# Nanobody substitutions at the interface with UPF0367 protein AM1_1885

The target was UPF0367 protein AM1_1885, from Cyanobacteriota.

Target sequence: MYTIDISLRGTPLGLSVQRKESADAEALYQQVLAAIKSGNPTILEMTCDREPDKKAAVLVNEITAVQLSDKSGGAGAGRAAGFFELGA

Starting nanobody (VHH), numbered sequentially along the chain: QLQLVESGGGLVQAGGSLRLSCTASGSTGNMGWFRQGPGKEREFVAYIIWDGIETYYADSVKGRFTISRDNAKNTLYLQMNSLKSEDTAVYYCAATDADIPSDHHVWGKGTRVTVSS

Folding the sequences together gives this model.
Amino acid sequence: MYTIDISLRGTPLGLSVQRKESADAEALYQQVLAAIKSGNPTILEMTCDREPDKKAAVLVNEITAVQLSDKSGGAGAGRAAGFFELGA
Amino acid sequence: QLQLVESGGGLVQAGGSLRLSCTASGSTGNMGWFRQGPGKEREFVAYIIWDGIETYYADSVKGRFTISRDNAKNTLYLQMNSLKSEDTAVYYCAATDADIPSDHHVWGKGTRVTVSS
Repeated sequence: MYTIDISLRGTPLGLSVQRKESADAEALYQQVLAAIKSGNPTILEMTCDREPDKKAAVLVNEITAVQLSDKSGGAGAGRAAGFFELGA
Repeated sequence: QLQLVESGGGLVQAGGSLRLSCTASGSTGNMGWFRQGPGKEREFVAYIIWDGIETYYADSVKGRFTISRDNAKNTLYLQMNSLKSEDTAVYYCAATDADIPSDHHVWGKGTRVTVSS
């Protein structure tokens, strides 16, 4: 599993999505970079291979960072994996 | 069920040029070229967004490669000039579906480019 972590302006909450294959993760990373650089689209809808029935949408102009890693099964120290996981 | 088929790969001498094509079976969103050299990981080469205007390149190919698309033909191109031996790789086409929710890329099977010195 490969993880793309997206940081958002003004909140410690982020969006983490996973891809099974490294090539798919790299392509998604480039898609996010292209959106940030161009401002097009203004909203990016994202899905996660681990939770395929969920969708999340982010405002591209609120993205402050994007990170690709091959960590499986969870976020780094202090962050939850998956969509906006901070409690019930 | 979007399908992508690359063509145009081959053997070329250093300093030469080659044009790759990728034909999609239907409408595409964003498209890009990636490559995998011998013993290396697959790496980004170039990306073009759905409007056909915004293009992005890896530093290693900037100024030598040009990505373009013809949406009427569902076709992506990569014009490769001033080829170097380090450009030897299998080149893969990637595309998103034209559907706005799709953030998954579909991949072609690749076309091999060999640059001899």

All structures and effects described here were computed, and none was measured by experiment.

## Step 1: Y47L and H105D

Y47L and H105D together weakened the modelled interaction relative to the starting design, which remained the reference. Binder Y47, in the framework before CDR2, had rested on Q31 and A34 of a target helix, and H105 in CDR3 on target A27 and Q31. The variant could not be placed reliably. Removing the rings may have left the helix poorly covered, although the two effects were not separated.

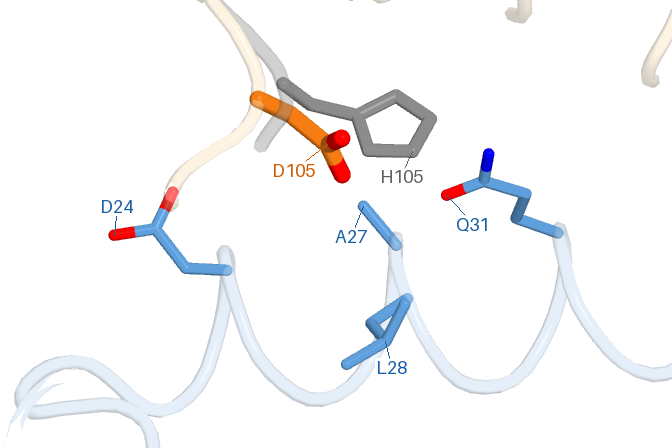
H105D laid onto the reference pose, with the old side chain in gray, the new one in orange and target D24, A27, L28 and Q31 in blue. Throughout, dashed lines are the polar contacts of just the one model drawn; the text follows the consensus of the predictions, so the two can differ.

## Step 2: I49R and Y56F

With I49R and Y56F, the modelled interaction became weaker, and neither was kept. Binder I49 in CDR2 had only grazed target A34, S38 and N40, while Y56, just past that loop, lay against target A34 and K37. No dependable pose emerged. Phenylalanine preserves the ring, so the long, charged arginine was a plausible cause, but the missing hydroxyl could also have mattered.

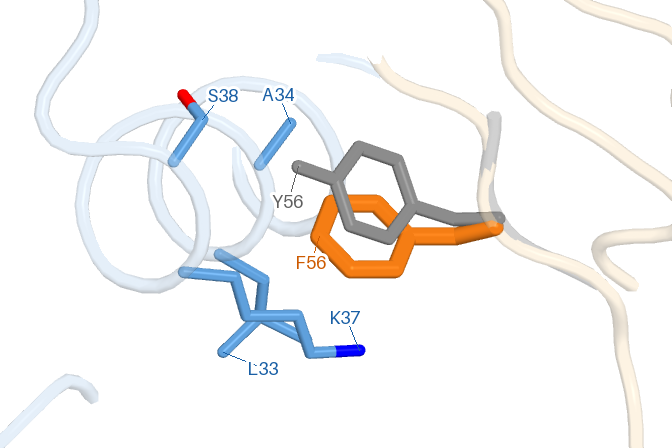
Y56F laid onto the reference pose beside target L33, A34, K37 and S38.

## Step 3: E54D and H104R

The pair E54D and H104R strengthened the modelled interaction and entered the reference. In CDR3, H104 had contacted target R19 and T47 and hydrogen-bonded to T47 and D49. Arginine kept the R19 contact and the T47 bond and formed a salt bridge with target D49, which may have outweighed the nearby positive charge of R19. In CDR2, the shorter D54 largely gave up the contact that E54 had made with target S38. Neither substitution was tested alone.

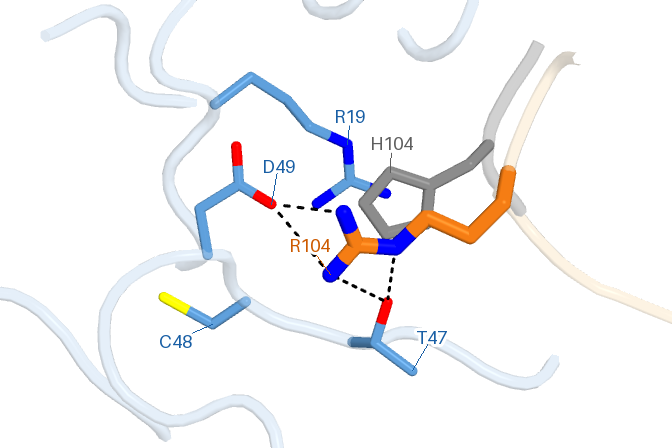
H104R with target R19, T47, C48 and D49.

## Step 4: N30R

N30R alone made the modelled interaction much weaker and was rejected. Binder N30, in CDR1, had made only marginal contact with target Q31, so little direct contact was at stake. The variant's placement was uncertain, but a long cationic side chain may have been hard to accommodate beside the helix.

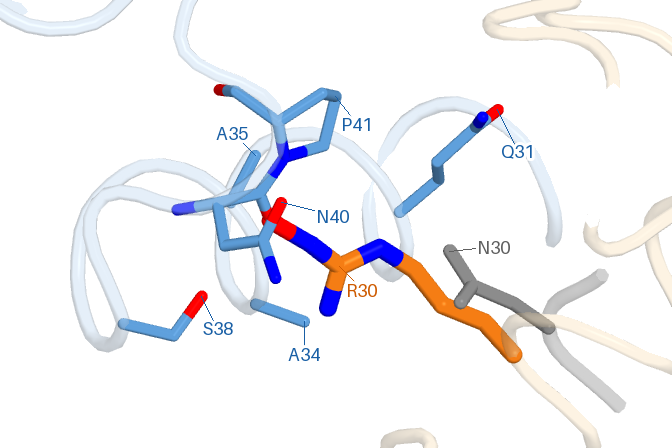
N30R near target Q31, A34, S38 and N40.

## Step 5: W50Q and D103W

A far weaker modelled interaction followed from W50Q and D103W, leaving the reference unchanged. Binder D103, in CDR3, had formed a salt bridge and a backbone hydrogen bond with target R19. It had also bonded to the side chain and backbone of target T47 and nestled against L28, M46 and T47. Tryptophan cannot reproduce this compact carboxylate network, which probably contributed to the lack of a reliable pose. Binder W50 in CDR2, which had touched and hydrogen-bonded to target N40, was replaced at the same time.

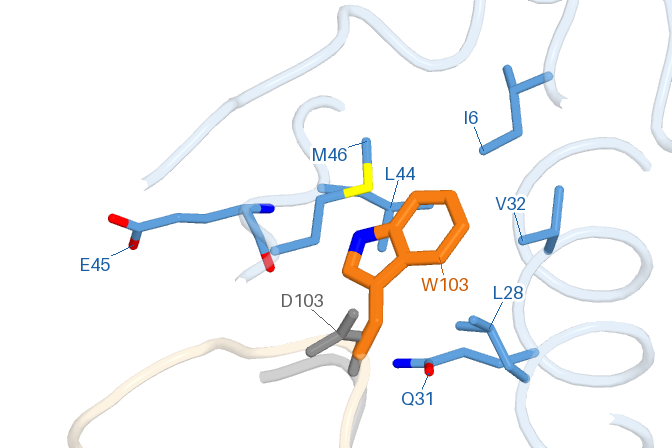
D103W among target L28, Q31, L44, E45 and M46.

## Step 6: W50Q and R104L

Combining W50Q with R104L greatly weakened the modelled interaction, and both were dropped. Leucine could supply neither the salt bridge to target D49 nor the hydrogen bond to target T47 that R104 had made. The model did not settle on a pose, and the removal of the W50 ring from target N40 could not be excluded as a cause.

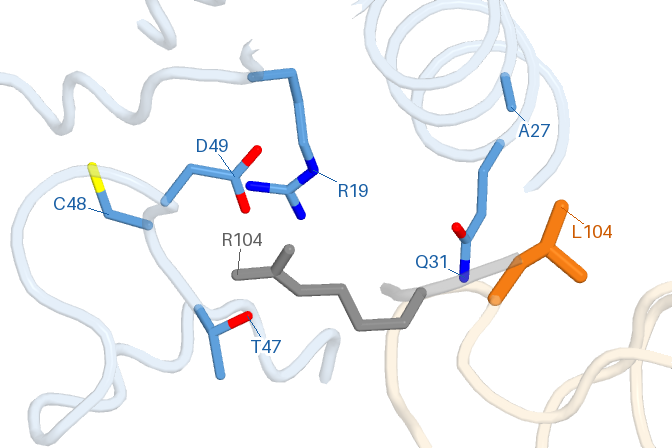
R104L with target R19, T47, C48 and D49.

## Step 7: D51S and D103Y

The modelled interaction was much weaker with D51S and D103Y, so the reference stood. Binder D51 in CDR2 had only brushed target N40, whereas D103 had been closely engaged with target R19 and T47. Exchanging that small anion for a neutral aromatic ring was the likelier cause, though no trustworthy pose was available to support this.

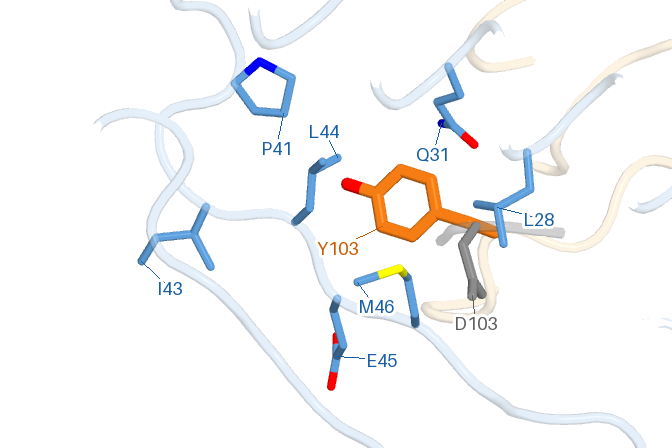
D103Y near target L28, Q31, L44, E45 and M46.

## Step 8: D103M and R104V

D103M and R104V left the modelled interaction far weaker and were not retained. These adjacent CDR3 positions had offered complementary charges to target R19 and D49, respectively, and both had hydrogen-bonded to target T47. The variant had no well-defined placement, consistent with hydrophobic side chains being poor partners for this polar patch.

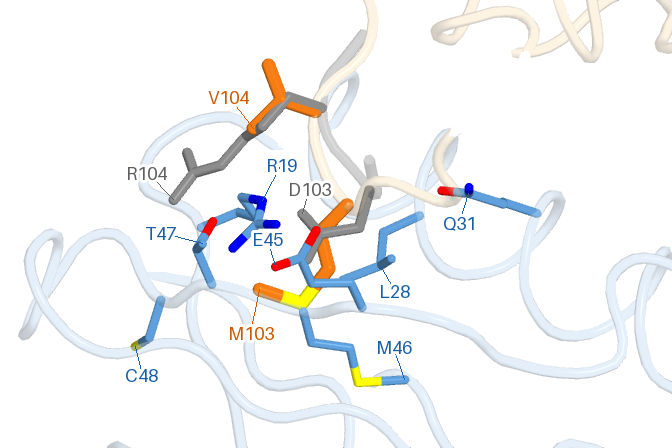
D103M and R104V with target R19, L28, M46 and T47.

## Step 9: H105Y

The single substitution H105Y weakened the modelled interaction sharply and was discarded. Binder H105 had fitted against target A27 and Q31, and no reliable pose was found with tyrosine. An aromatic ring was evidently not sufficient here. Histidine's size or hydrogen-bonding pattern may have suited the site, a reading also compatible with the aspartate variant in step 1.

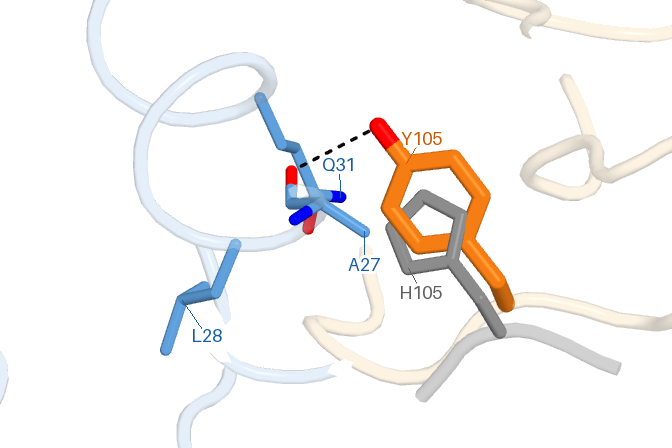
H105Y beside target A27, L28 and Q31.

## Step 10: W50M and T96L

With W50M and T96L, the modelled interaction grew stronger, and this variant became the reference. Near the start of CDR3, T96 had scarcely reached target Q31, whereas leucine packed against it. Binder M50 made no persistent target contact, so the hydrogen bond and packing of W50 with target N40 were lost. Better coverage of the helix by leucine was a reasonable explanation, though it was not isolated. The N40 contacts were dispensable in this setting, which suggested that the CDR3 substitutions had mattered more in steps 5 and 6.

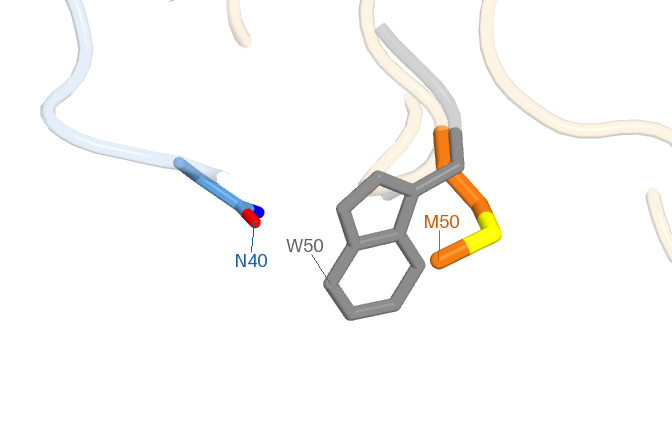
W50M with target N40.

## Step 11: L96S and D103W

Introducing L96S and D103W made the modelled interaction much weaker, and the reference was kept. Serine was probably too short to preserve the packing of binder L96 on target Q31, and tryptophan again removed the carboxylate facing target R19 and T47. Either loss could have contributed, and the complex was too uncertain to assign new contacts.

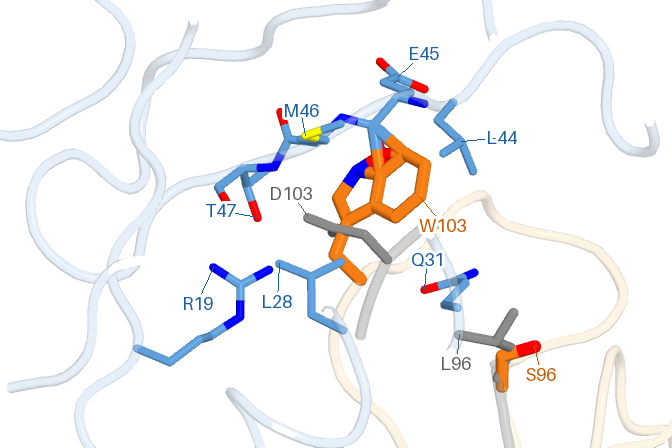
D103W and L96S with target R19, L28, Q31, M46 and T47.

## Step 12: R104Y

R104Y gave a weaker modelled interaction and was not carried forward. Tyrosine remained well engaged, lying against target R19 and D49 and hydrogen-bonding to both, as well as to the D49 backbone. However, it lacked arginine's salt bridge to D49 and hydrogen bond to target T47. The comparison suggested that those interactions were worth more than the neutral replacements, even with target R19 close by.

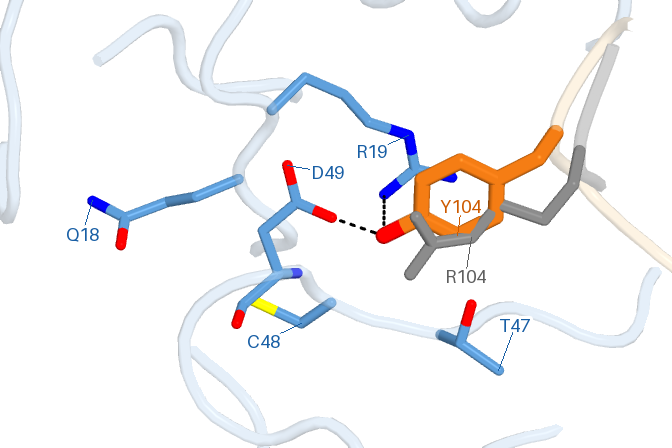
R104Y among target Q18, R19, T47, C48 and D49.

## Step 13: Y47H and D103L

The modelled interaction became far weaker with Y47H and D103L, and both were rejected. In the reference, binder Y47 spanned target Q30, Q31 and A34, a stretch that the smaller histidine might have covered less well. Leucine resembles aspartate in its branching but has no side-chain polarity to offer target R19 or T47. Without a credible pose, both explanations remained tentative.

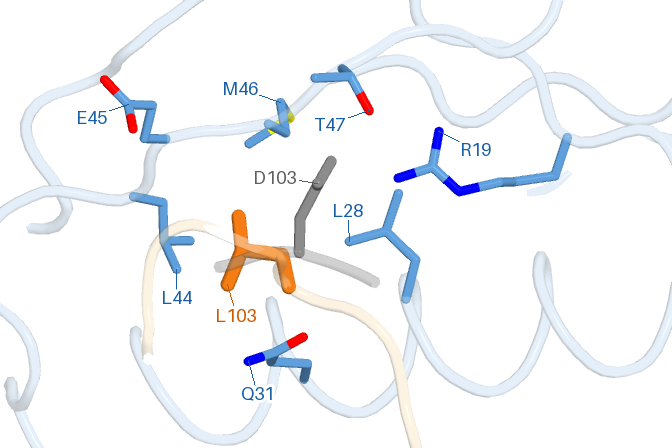
D103L with target R19, L28, M46 and T47.

## Step 14: N30I and Y47N

N30I together with Y47N greatly weakened the modelled interaction, so neither was adopted. Binder residue 30 stayed at the margin of the helix, with isoleucine only skimming target Q30, Q31 and A34. Binder N47 retained just a glancing contact with target Q30 in place of tyrosine's broad packing. Elsewhere, binder I49 lost its packing on target A34 and binder Y56 on target A34 and K37, although binder E41 gained a hydrogen bond to target Y2. The pattern suggested that the large ring at position 47 helped seat its neighbours on the helix.

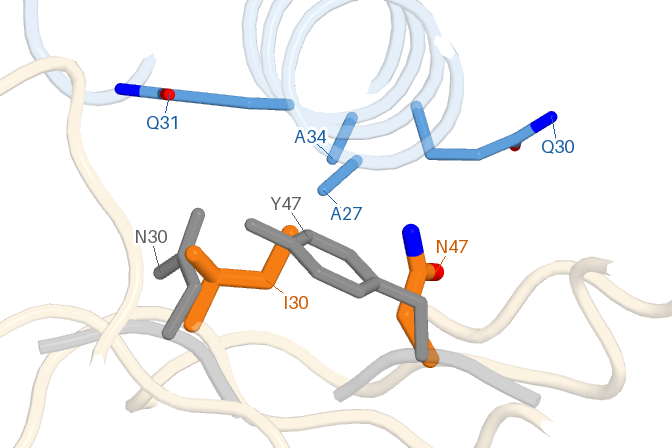
Y47N and N30I beside target A27, Q30, Q31 and A34.

## Step 15: D103Q

On its own, D103Q weakened the modelled interaction, and aspartate was retained. Glutamine preserved the backbone hydrogen bond to target R19 and the contact with M46, but lost the R19 salt bridge and the T47 bonds. It instead touched target L44 and bonded to Q31 and the E45 backbone. Binder N30 and Y47 gained hydrogen bonds to target Q31, and binder P101 met target E45, while binder Y47 and H105 ceased to pack on target Q30 and Q31, respectively. The new contacts apparently did not make up for the carboxylate network.

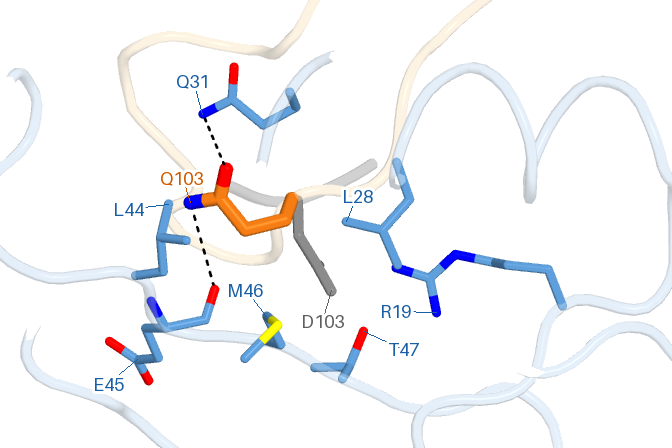
D103Q among target R19, Q31, L44, E45, M46 and T47.

## Step 16: I49T

A stronger modelled interaction resulted from I49T, which was carried forward. Binder I49 had by now come to rest on target A34, and the smaller, more polar threonine hardly reached it. Binder Y47 also lost its packing there. In exchange, binder D54 lay against target K37 and formed a salt bridge with it, and binder E41 hydrogen-bonded to target Y2. Threonine's own contacts did not explain the gain, but it may have allowed a small shift that favored these polar pairings.

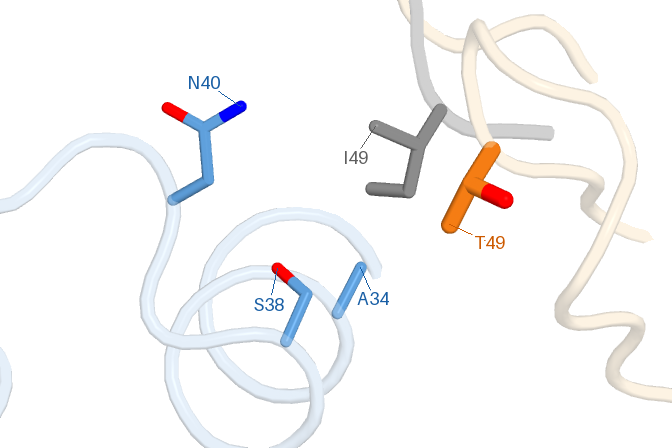
I49T near target A34, S38 and N40.

## Combined substitutions: I49T, W50M, E54D, T96L and H104R

The best design of the series carried these five substitutions. Its modelled interaction was much stronger than that of the starting design, and its interface was predicted with confidence.

Final sequence: QLQLVESGGGLVQAGGSLRLSCTASGSTGNMGWFRQGPGKEREFVAYITMDGIDTYYADSVKGRFTISRDNAKNTLYLQMNSLKSEDTAVYYCAALDADIPSDRHVWGKGTRVTVSS

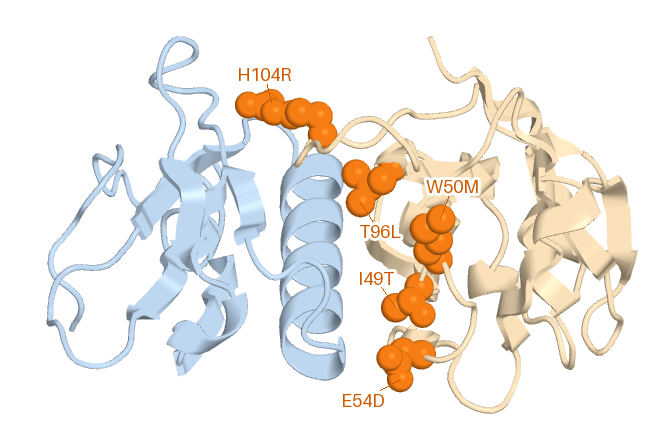
The whole final complex, with the target in pale blue, the binder in pale orange and the side chains that differ from the start as orange spheres.

## What the predictions favored

The predictions favored a pair of opposite charges in the binder's CDR3: aspartate at 103 for target R19 and T47, and arginine at 104 for target D49 and T47. Neutral single replacements at either position weakened the modelled interaction despite forming new hydrogen bonds.

Along the target helix, they favored binder Y47 against Q30 and Q31, H105 against A27 and Q31, and Y56 against A34 and K37. The best design also set binder L96 and a backbone hydrogen bond from S102 against target Q31, and combined a small threonine at 49 with an acidic D54 facing target K37. Binder F34, R42, F44 and W107 together covered target A23, E26, A27 and Q30, with hydrogen bonds from W107 to target D24 and from E41 to target Y2 and S22, but these framework positions were never varied. Contact with target N40 appeared optional.

The predictions disfavored arginine at binder position 30 and tyrosine at 104 or 105. On the less direct evidence of paired substitutions, they also argued against smaller side chains at 47, aromatic or aliphatic residues at 103, and aliphatic residues at 104.